# Substitutions in a nanobody against an FAD-binding domain

The starting design is a 117-residue nanobody that meets its target with its three CDR loops and some framework residues. The target is the FAD-binding FR-type domain from the electron transfer subunit of a probable dihydroorotate dehydrogenase B (NAD(+)) of Methanocaldococcus jannaschii. All structures and outcomes here are computed predictions, and real binding may differ.

Target sequence: EKPVICRIKEIIEESPTVKTFVVDKDFDFKPGQFAMLWLPGVDEKPFGFSSKNSFSVARVGEFTKKMHELKEGDIIGVRGPYGTYFEP

Starting nanobody: DVQLVESGGGVVQPGGSLRLSCVASGYTSGIVMMGWYRQAPGKEREKVAHIIGRVDIEYADSAKGRFTISRDESKNTVYLQMNSLRPEDTAAYYCRAQKLESDSSYWGQGTLVTVSS

Predicted complex (target, then binder):
């Protein structure tokens, strides 16, 4: 219910518009699961796992733009893993 | 894209019950979370109850034991059964939906709940 507080260890620039954020905690997820990523003071949004400790984020709006402004050492919250779509 | 319509609000006495409904329409594929927030006068909007990833249910501490969130997949509808209502539950109640990896959140226009003697 409460997010796990994670520190960003590494940011990989996959493309001009996509970054992968590697965090300092592992999550035991199954394929198709997602997490809620929380930016303190901003919002939380659902993103799929790229690995047990990473998330790939495309910059497409206000929340993801703020995600792309993060640096190594910054803090985010992670809740999950959670299941899948309401309507497959 | 997605339209959310809340209903079921009203005026009730302390200890009463209400059932809120939120019907989702439009392009609803991709939704991974639906839930309820509320905003009392002069306060920030706060989480009440969420269904996340089809089966996971989460409640705010203020709602535990009194409110029940549920979903009717056949009608694309999420409900909030509110029991043992208190004056502190007076607020506008908003339905929210989120799609996976979408930067947008979808909000309903709200339904007013007033608990007063």
């Amino acid at each position: 219910e409460k997010p796990v507080i994670c520190r960003i260890k590494e940011i990989i620039e996959e493309s001009p518009t996509v970054k992968t954020f590697v965090v300092d905690k592992d999550f035991d997820f199954k394929p198709g699961q997602f997490a809620m990523l929380w930016l303190p003071g901003v919002d939380e949004k659902p993103f799929g796992f790229s690995s047990k400790n990473s998330f790939s984020v495309a910059r497409v709006g206000e929340f993801t733009k703020k995600m792309h402004e993060l640096k190594e050492g910054d803090i985010i919250g992670v809740r999950g893993p959670y299941g899948t779509y309401f309507e497959p | 894209d997605v339209q959310l319509v809340e209903s079921g609000g009203g005026v009730v006495q302390p200890g009463g019950s209400l059932r809120l409904s939120c019907v989702a329409s439009g392009y609803t594929s991709g939704i991974v979370m639906m839930g309820w927030y509320r905003q009392a006068p002069g306060k920030e909007r706060e989480k009440v109850a969420h269904i996340i990833g089809r089966v996971d249910i989460e409640y705010a501490d203020s709602a535990k034991g009194r409110f029940t969130i549920s979903r009717d997949e056949s009608k694309n509808t999420v409900y909030l059964q509110m029991n043992s209502l208190r004056p502190e539950d007076t607020a506008a109640y908003y339905c929210r939906a989120q799609k996976l990896e979408s930067d947008s959140s979808y909000w309903g226009q709200g339904t007013l709940v007033t608990v007063s003697s």

Numbering runs sequentially along each chain, without an antibody scheme. The binder's CDR1 and CDR2 lie against an aromatic patch formed by target Phe34, Tyr82, Tyr85 and Phe86. Binder Ile31 pairs its backbone with that of Phe86, while binder Thr28 and Asn76 hydrogen-bond to the neighboring Glu87. CDR3 follows the target strand from Asp43 to Phe47 and reaches the helix at Glu62 to Thr64. Binder Lys47, Glu58 and Arg96 form salt bridges with target Glu44, Arg79 and Asp43, respectively.

Each step makes one substitution in the running best, initially the starting design, and is compared with it.

1. What does S104P do in CDR3? It is predicted to be harmful. Binder Ser104 only grazes target Lys45, yet with proline the model cannot place the nanobody reliably. Proline restricts the backbone and removes an amide hydrogen, so it may disturb the flanking Asp103 and Ser105, both of which hydrogen-bond to Lys45.

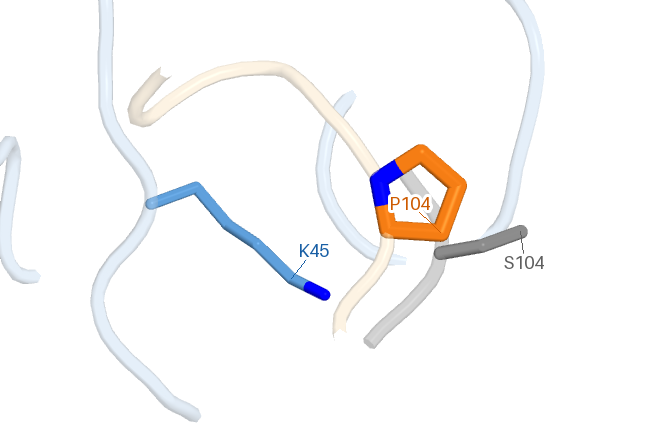
S104P near target Lys45, with the variant laid onto the earlier design's pose, the old side chain in gray, the new one in orange and the target in blue. These views use one predicted model apiece and draw its polar contacts as dashes; some don't hold up in repeat predictions, and the text doesn't count them.

2. How does I51T fare in CDR2? The modelled interface deteriorates. Binder Ile51 rests against target Phe86, whereas the smaller, more polar threonine keeps no consistent contact. The hydrogen bonds from binder Thr28 and Asn76 to target Glu87 also disappear, suggesting that hydrophobic packing on Phe86 helps hold this end of the interface in place.

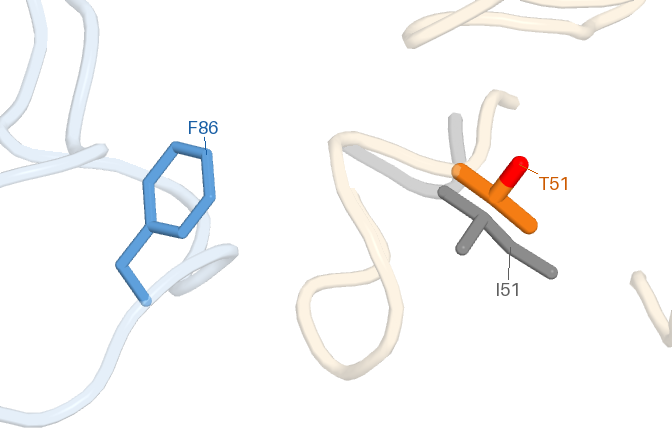
I51T beside target Phe86.

3. What follows from H50Q, also in CDR2? It is predicted to be harmless, though it brings no clear gain and is not kept. Binder His50 brushes target Glu44, and glutamine brushes both Glu44 and Arg79. Neither forms a firm interaction, so little seems to be lost or won.

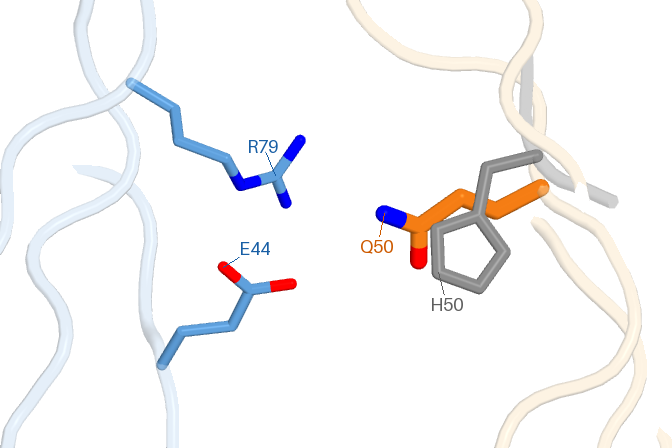
H50Q with target Glu44 and Arg79.

4. What is the effect of D103E in CDR3? The modelled interface is about as good as before, and aspartate stays. Binder Asp103 lies against target Val60, Gly61, Phe63 and Thr64, hydrogen-bonding to the backbone from Gly61 to Thr64 and to the Thr64 side chain. Glutamate preserves all of this except the bond to Gly61. Backbone amides at the start of a helix commonly welcome a negative charge, which may explain why either acid serves.

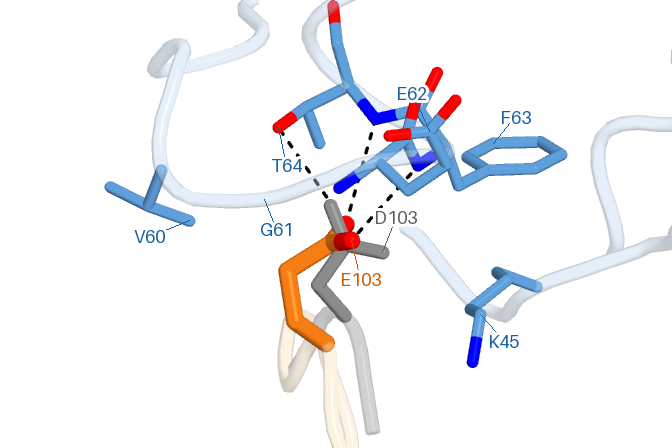
D103E with target Lys45 and Val60 to Thr64.

5. How does I51G compare with the running best? It is computed to be unfavorable. Glycine removes the side chain that leans on target Phe86, and the nanobody's placement becomes uncertain. Together with the threonine result, this suggests that binder position 51 needs hydrophobic bulk, whether to cover the ring or to support CDR2.

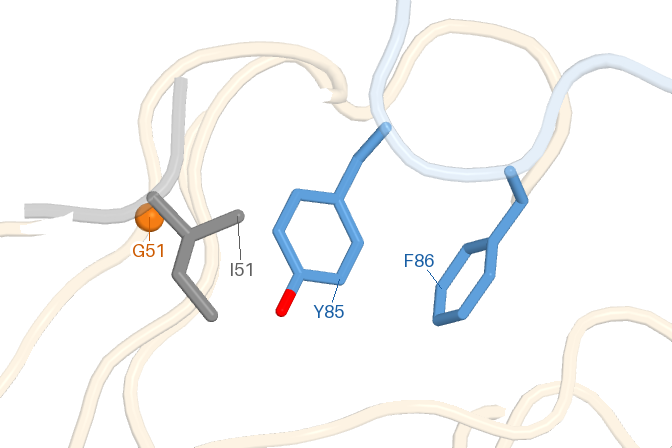
I51G near target Tyr85 and Phe86.

6. What happens with Q98Y in CDR3? The modelled interface deteriorates sharply. Binder Gln98 hydrogen-bonds to the backbone of target Glu44 and sits against Pro46, but the tyrosine variant has no dependable pose. A large, rigid ring may not fit so close to the target strand.

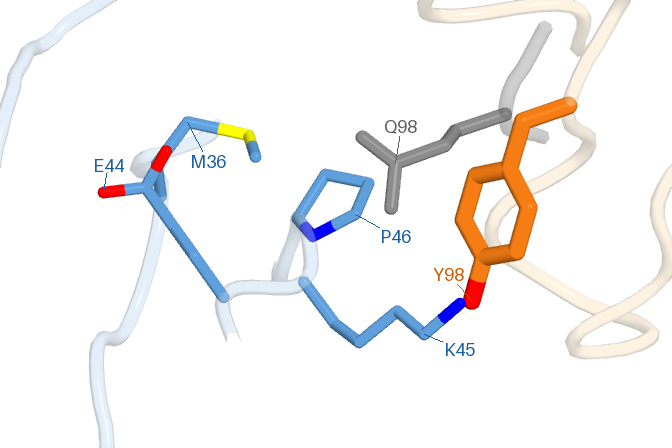
Q98Y with target Met36, Glu44, Lys45 and Pro46.

7. Where does E58G in CDR2 leave the design? This substitution is predicted to be harmful. Binder Glu58 forms a salt bridge with target Arg79, hydrogen-bonds to Tyr82 and touches Glu1, and glycine retains none of these. Farther away, binder Thr28 and Asn76 release target Glu87, and binder Leu100 leaves target Tyr85. Such scattered losses suggest that the whole nanobody shifts without this side chain.

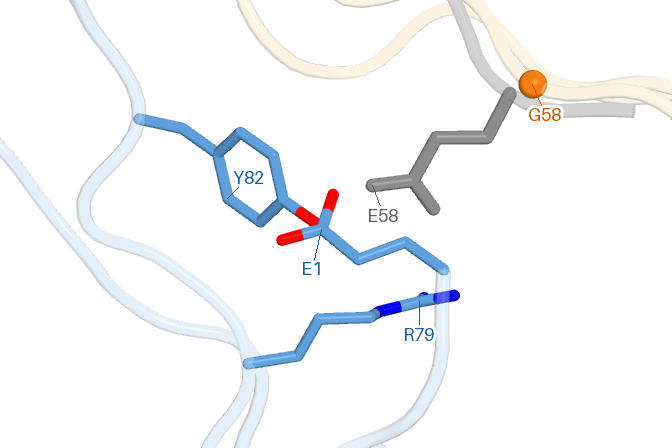
E58G with target Glu1, Arg79 and Tyr82.

8. What does E101F do in CDR3? It is computed to be unfavorable. Binder Glu101 pairs its backbone with target Pro46, lies against Phe47 and hydrogen-bonds to the backbone of Gly48. With phenylalanine, the model settles on no clear arrangement. The ring cannot stand in for a carboxylate as a hydrogen-bond partner, and its bulk may also upset the backbone pairing.

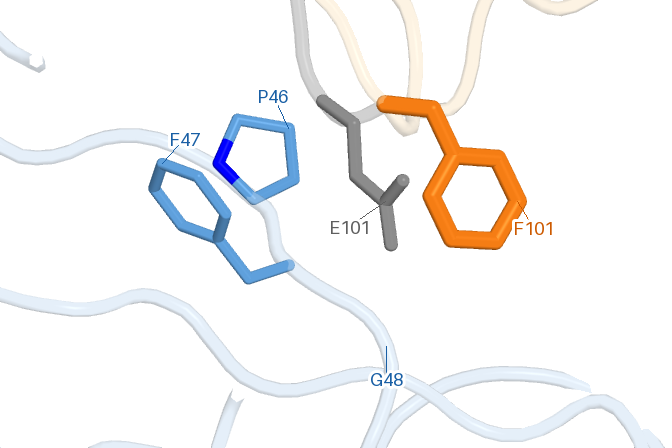
E101F with target Pro46, Phe47 and Gly48.

9. How does the design respond to G53R in CDR2? The modelled interface deteriorates. Binder Gly53 lightly touches target Phe34, Tyr82, Gly83, Thr84 and Phe86, and arginine leaves the docking uncertain. Having so many near neighbors may mean that the position has little room for a side chain.

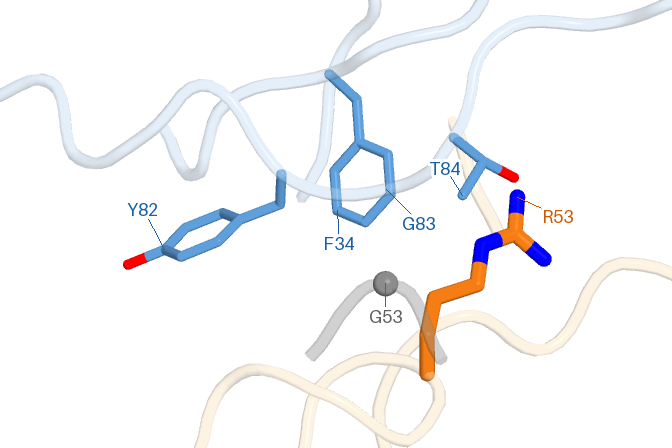
G53R with target Phe34, Tyr82, Gly83 and Thr84.

10. And G53V, at the same position? It too is predicted to be harmful. Valine is much smaller than arginine and uncharged, yet again no reliable pose emerges, so charge alone is unlikely to be the trouble. Glycine may be needed for the close approach to the target loop, or for a backbone turn that other residues adopt poorly.

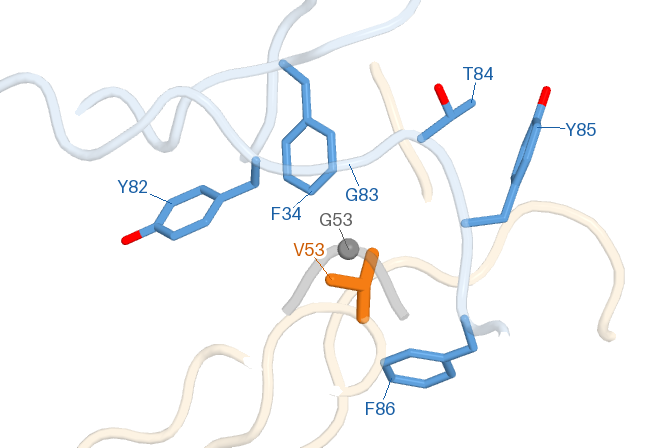
G53V with target Phe34 and Tyr82 to Phe86.

11. What comes of Q98L in CDR3? The modelled interface improves, and this variant becomes the running best. Leucine gives up glutamine's hydrogen bond to the backbone of target Glu44 but lies against Lys45 as well as Pro46. The proline ring and the carbon chain of lysine offer a nonpolar surface, and covering it is apparently worth more than the lost bond. Leucine presumably fits where the larger tyrosine does not.

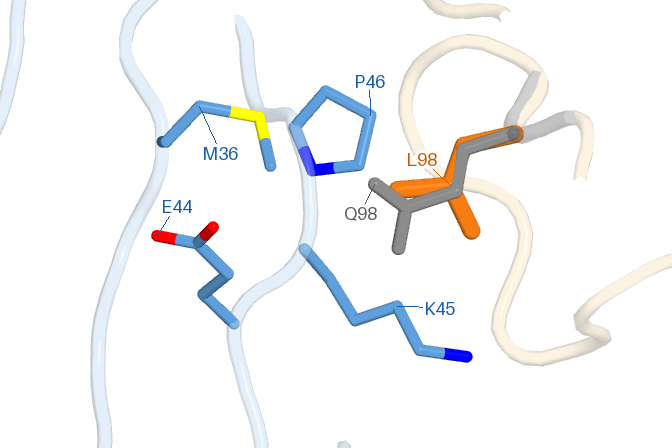
Q98L with target Met36, Glu44, Lys45 and Pro46.

12. How does G53L fare in CDR2? It is computed to be unfavorable. Leucine makes fuller contact than glycine with target Phe34, Tyr82 and Gly83. Binder Ile52 also reaches target Met36, and binder Asp56 hydrogen-bonds to target Tyr82 while nearing the like-charged Glu1. However, binder Ile31 loses both its backbone bond and its packing with target Phe86, and binder Thr28 loses target Glu87. The added side chain seems to pry CDR1 away.

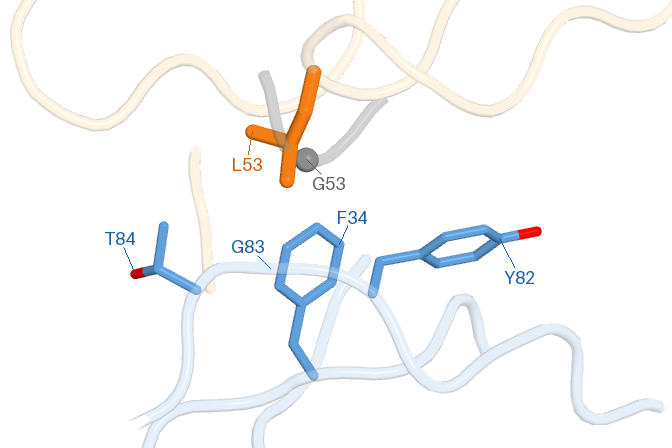
G53L with target Phe34, Tyr82, Gly83 and Thr84.

13. What is the effect of H50E in CDR2? It is predicted to be helpful and joins Q98L in the running best. Where histidine only skims target Glu44, glutamate forms a salt bridge with Arg79. Glutamine has nearly the same shape and brings no gain, so the charge is the likely cause. Binder Glu58 also picks up a hydrogen bond to the backbone of target Glu1, though it now sits near that residue's negative charge.

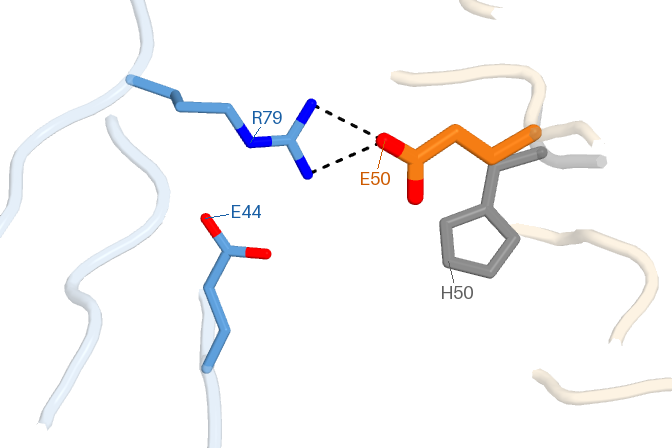
H50E with target Glu44 and Arg79.

14. What happens with G53W in CDR2? The modelled interface deteriorates. Tryptophan turns glycine's light touches into packing against target Phe34, Gly83 and Thr84, and adds a hydrogen bond to Thr84. As with leucine, though, binder Ile31 parts from target Phe86 and binder Thr28 from target Glu87. New local contacts apparently cannot repay the loss of CDR1's hold.

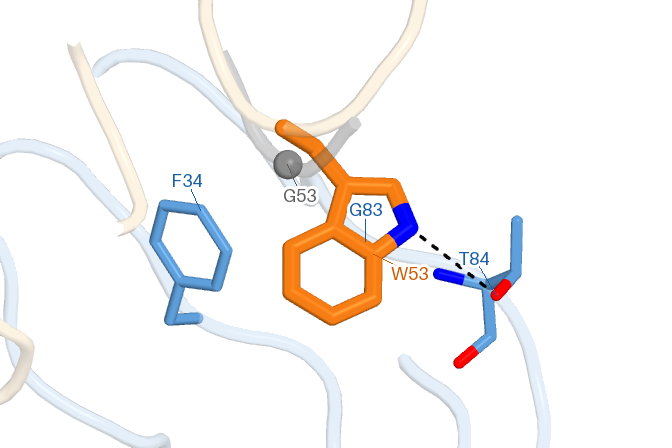
G53W with target Phe34, Gly83 and Thr84.

15. What does K99S do in CDR3? It is predicted to be very harmful. Lysine and serine both make only glancing contact with target Pro46, and the one loss is the distant bond between binder Thr28 and target Glu87. The contacts do not explain so large an effect. Binder Lys99 may help to shape its own loop.

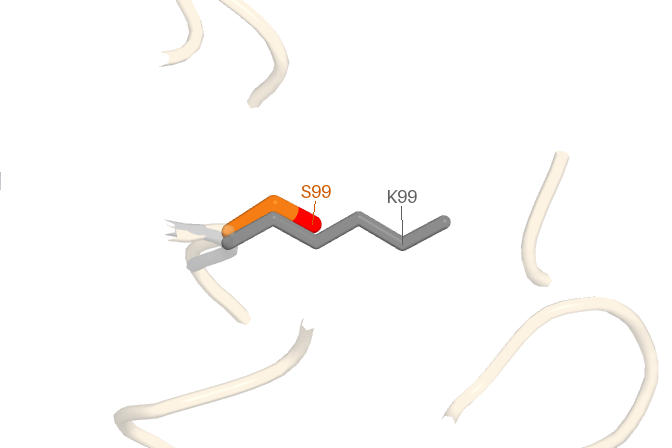
M33Y is not the edit here; the close-up shows K99S, with no target residue close enough to be drawn.

16. How does M33Y in CDR1 turn out? It is computed to be favorable and is carried forward with Q98L and H50E. Binder Met33 scarcely reaches target Phe86, whereas tyrosine settles against target Met36, which binder Ile52 now contacts too. Aromatic rings pair well with methionine, and the gain probably comes from extending the hydrophobic contact while CDR1 keeps its hold.

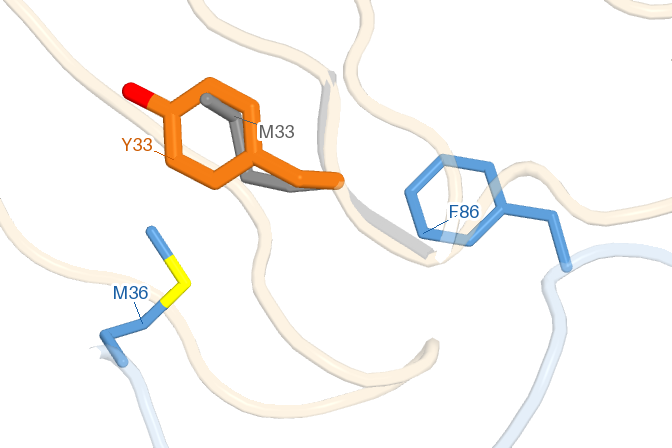
M33Y with target Met36 and Phe86.

17. What follows from L98V in CDR3? The modelled interface deteriorates greatly, so leucine stays. Valine still touches target Lys45 and Pro46, but binder Asp103 trades packing on target Thr64 for packing on Glu62, and binder Thr28 loses its bond to target Glu87. These changes only partly account for the drop. Valine is shorter than leucine or glutamine and branches next to the backbone, which may alter how CDR3 sits.

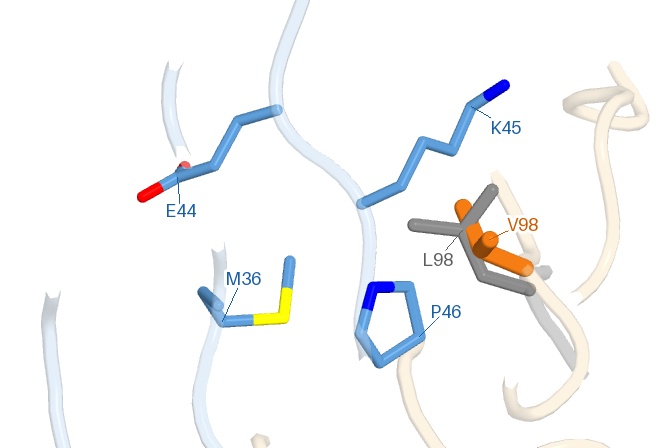
L98V with target Met36, Glu44, Lys45 and Pro46.

The best design overall carries M33Y, H50E and Q98L. Its modelled interface is far better than that of the starting design and is predicted with confidence.

Final nanobody: DVQLVESGGGVVQPGGSLRLSCVASGYTSGIVYMGWYRQAPGKEREKVAEIIGRVDIEYADSAKGRFTISRDESKNTVYLQMNSLRPEDTAAYYCRALKLESDSSYWGQGTLVTVSS

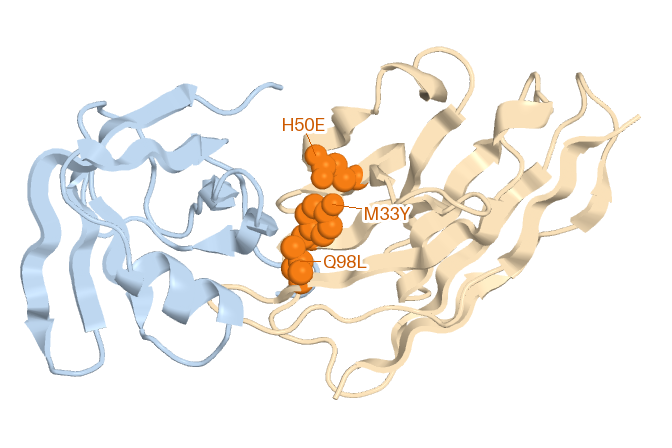
The whole final complex, with the target in pale blue, the binder in pale orange and the side chains changed by M33Y, H50E and Q98L as orange spheres.

The predictions favor a binder that covers the target's aromatic patch and neighboring Met36 with hydrophobic side chains. Binder Ile31, Met34 and Ile51 meet target Phe86, binder Val32 and Leu100 meet target Phe34 and Tyr85, and binder Tyr33 and Ile52 meet target Met36. Along the target strand at Lys45 and Pro46, leucine is the preferred residue of those tried at binder position 98.

The favored polar contacts include glutamate at binder position 50 facing target Arg79, binder Glu101 bonding along the target backbone, and either acid at position 103 against the start of the target helix. Binder Glu58 is also retained, although in the final model it contacts target Glu1 and no longer bonds to Arg79 or Tyr82. The backbone bond from binder Ile31 to target Phe86 and the bond from binder Thr28 to target Glu87 appear worth protecting, since the latter in particular vanishes in many unfavorable variants.

In the binder, the predictions argue against replacing Gly53, shrinking Ile51 or removing the side chain of Glu58. They also disfavor tyrosine or valine at 98, serine at 99, phenylalanine at 101 and proline at 104. Gly53, Lys99 and Ser104 show that a residue making little contact with the target is not necessarily free to change.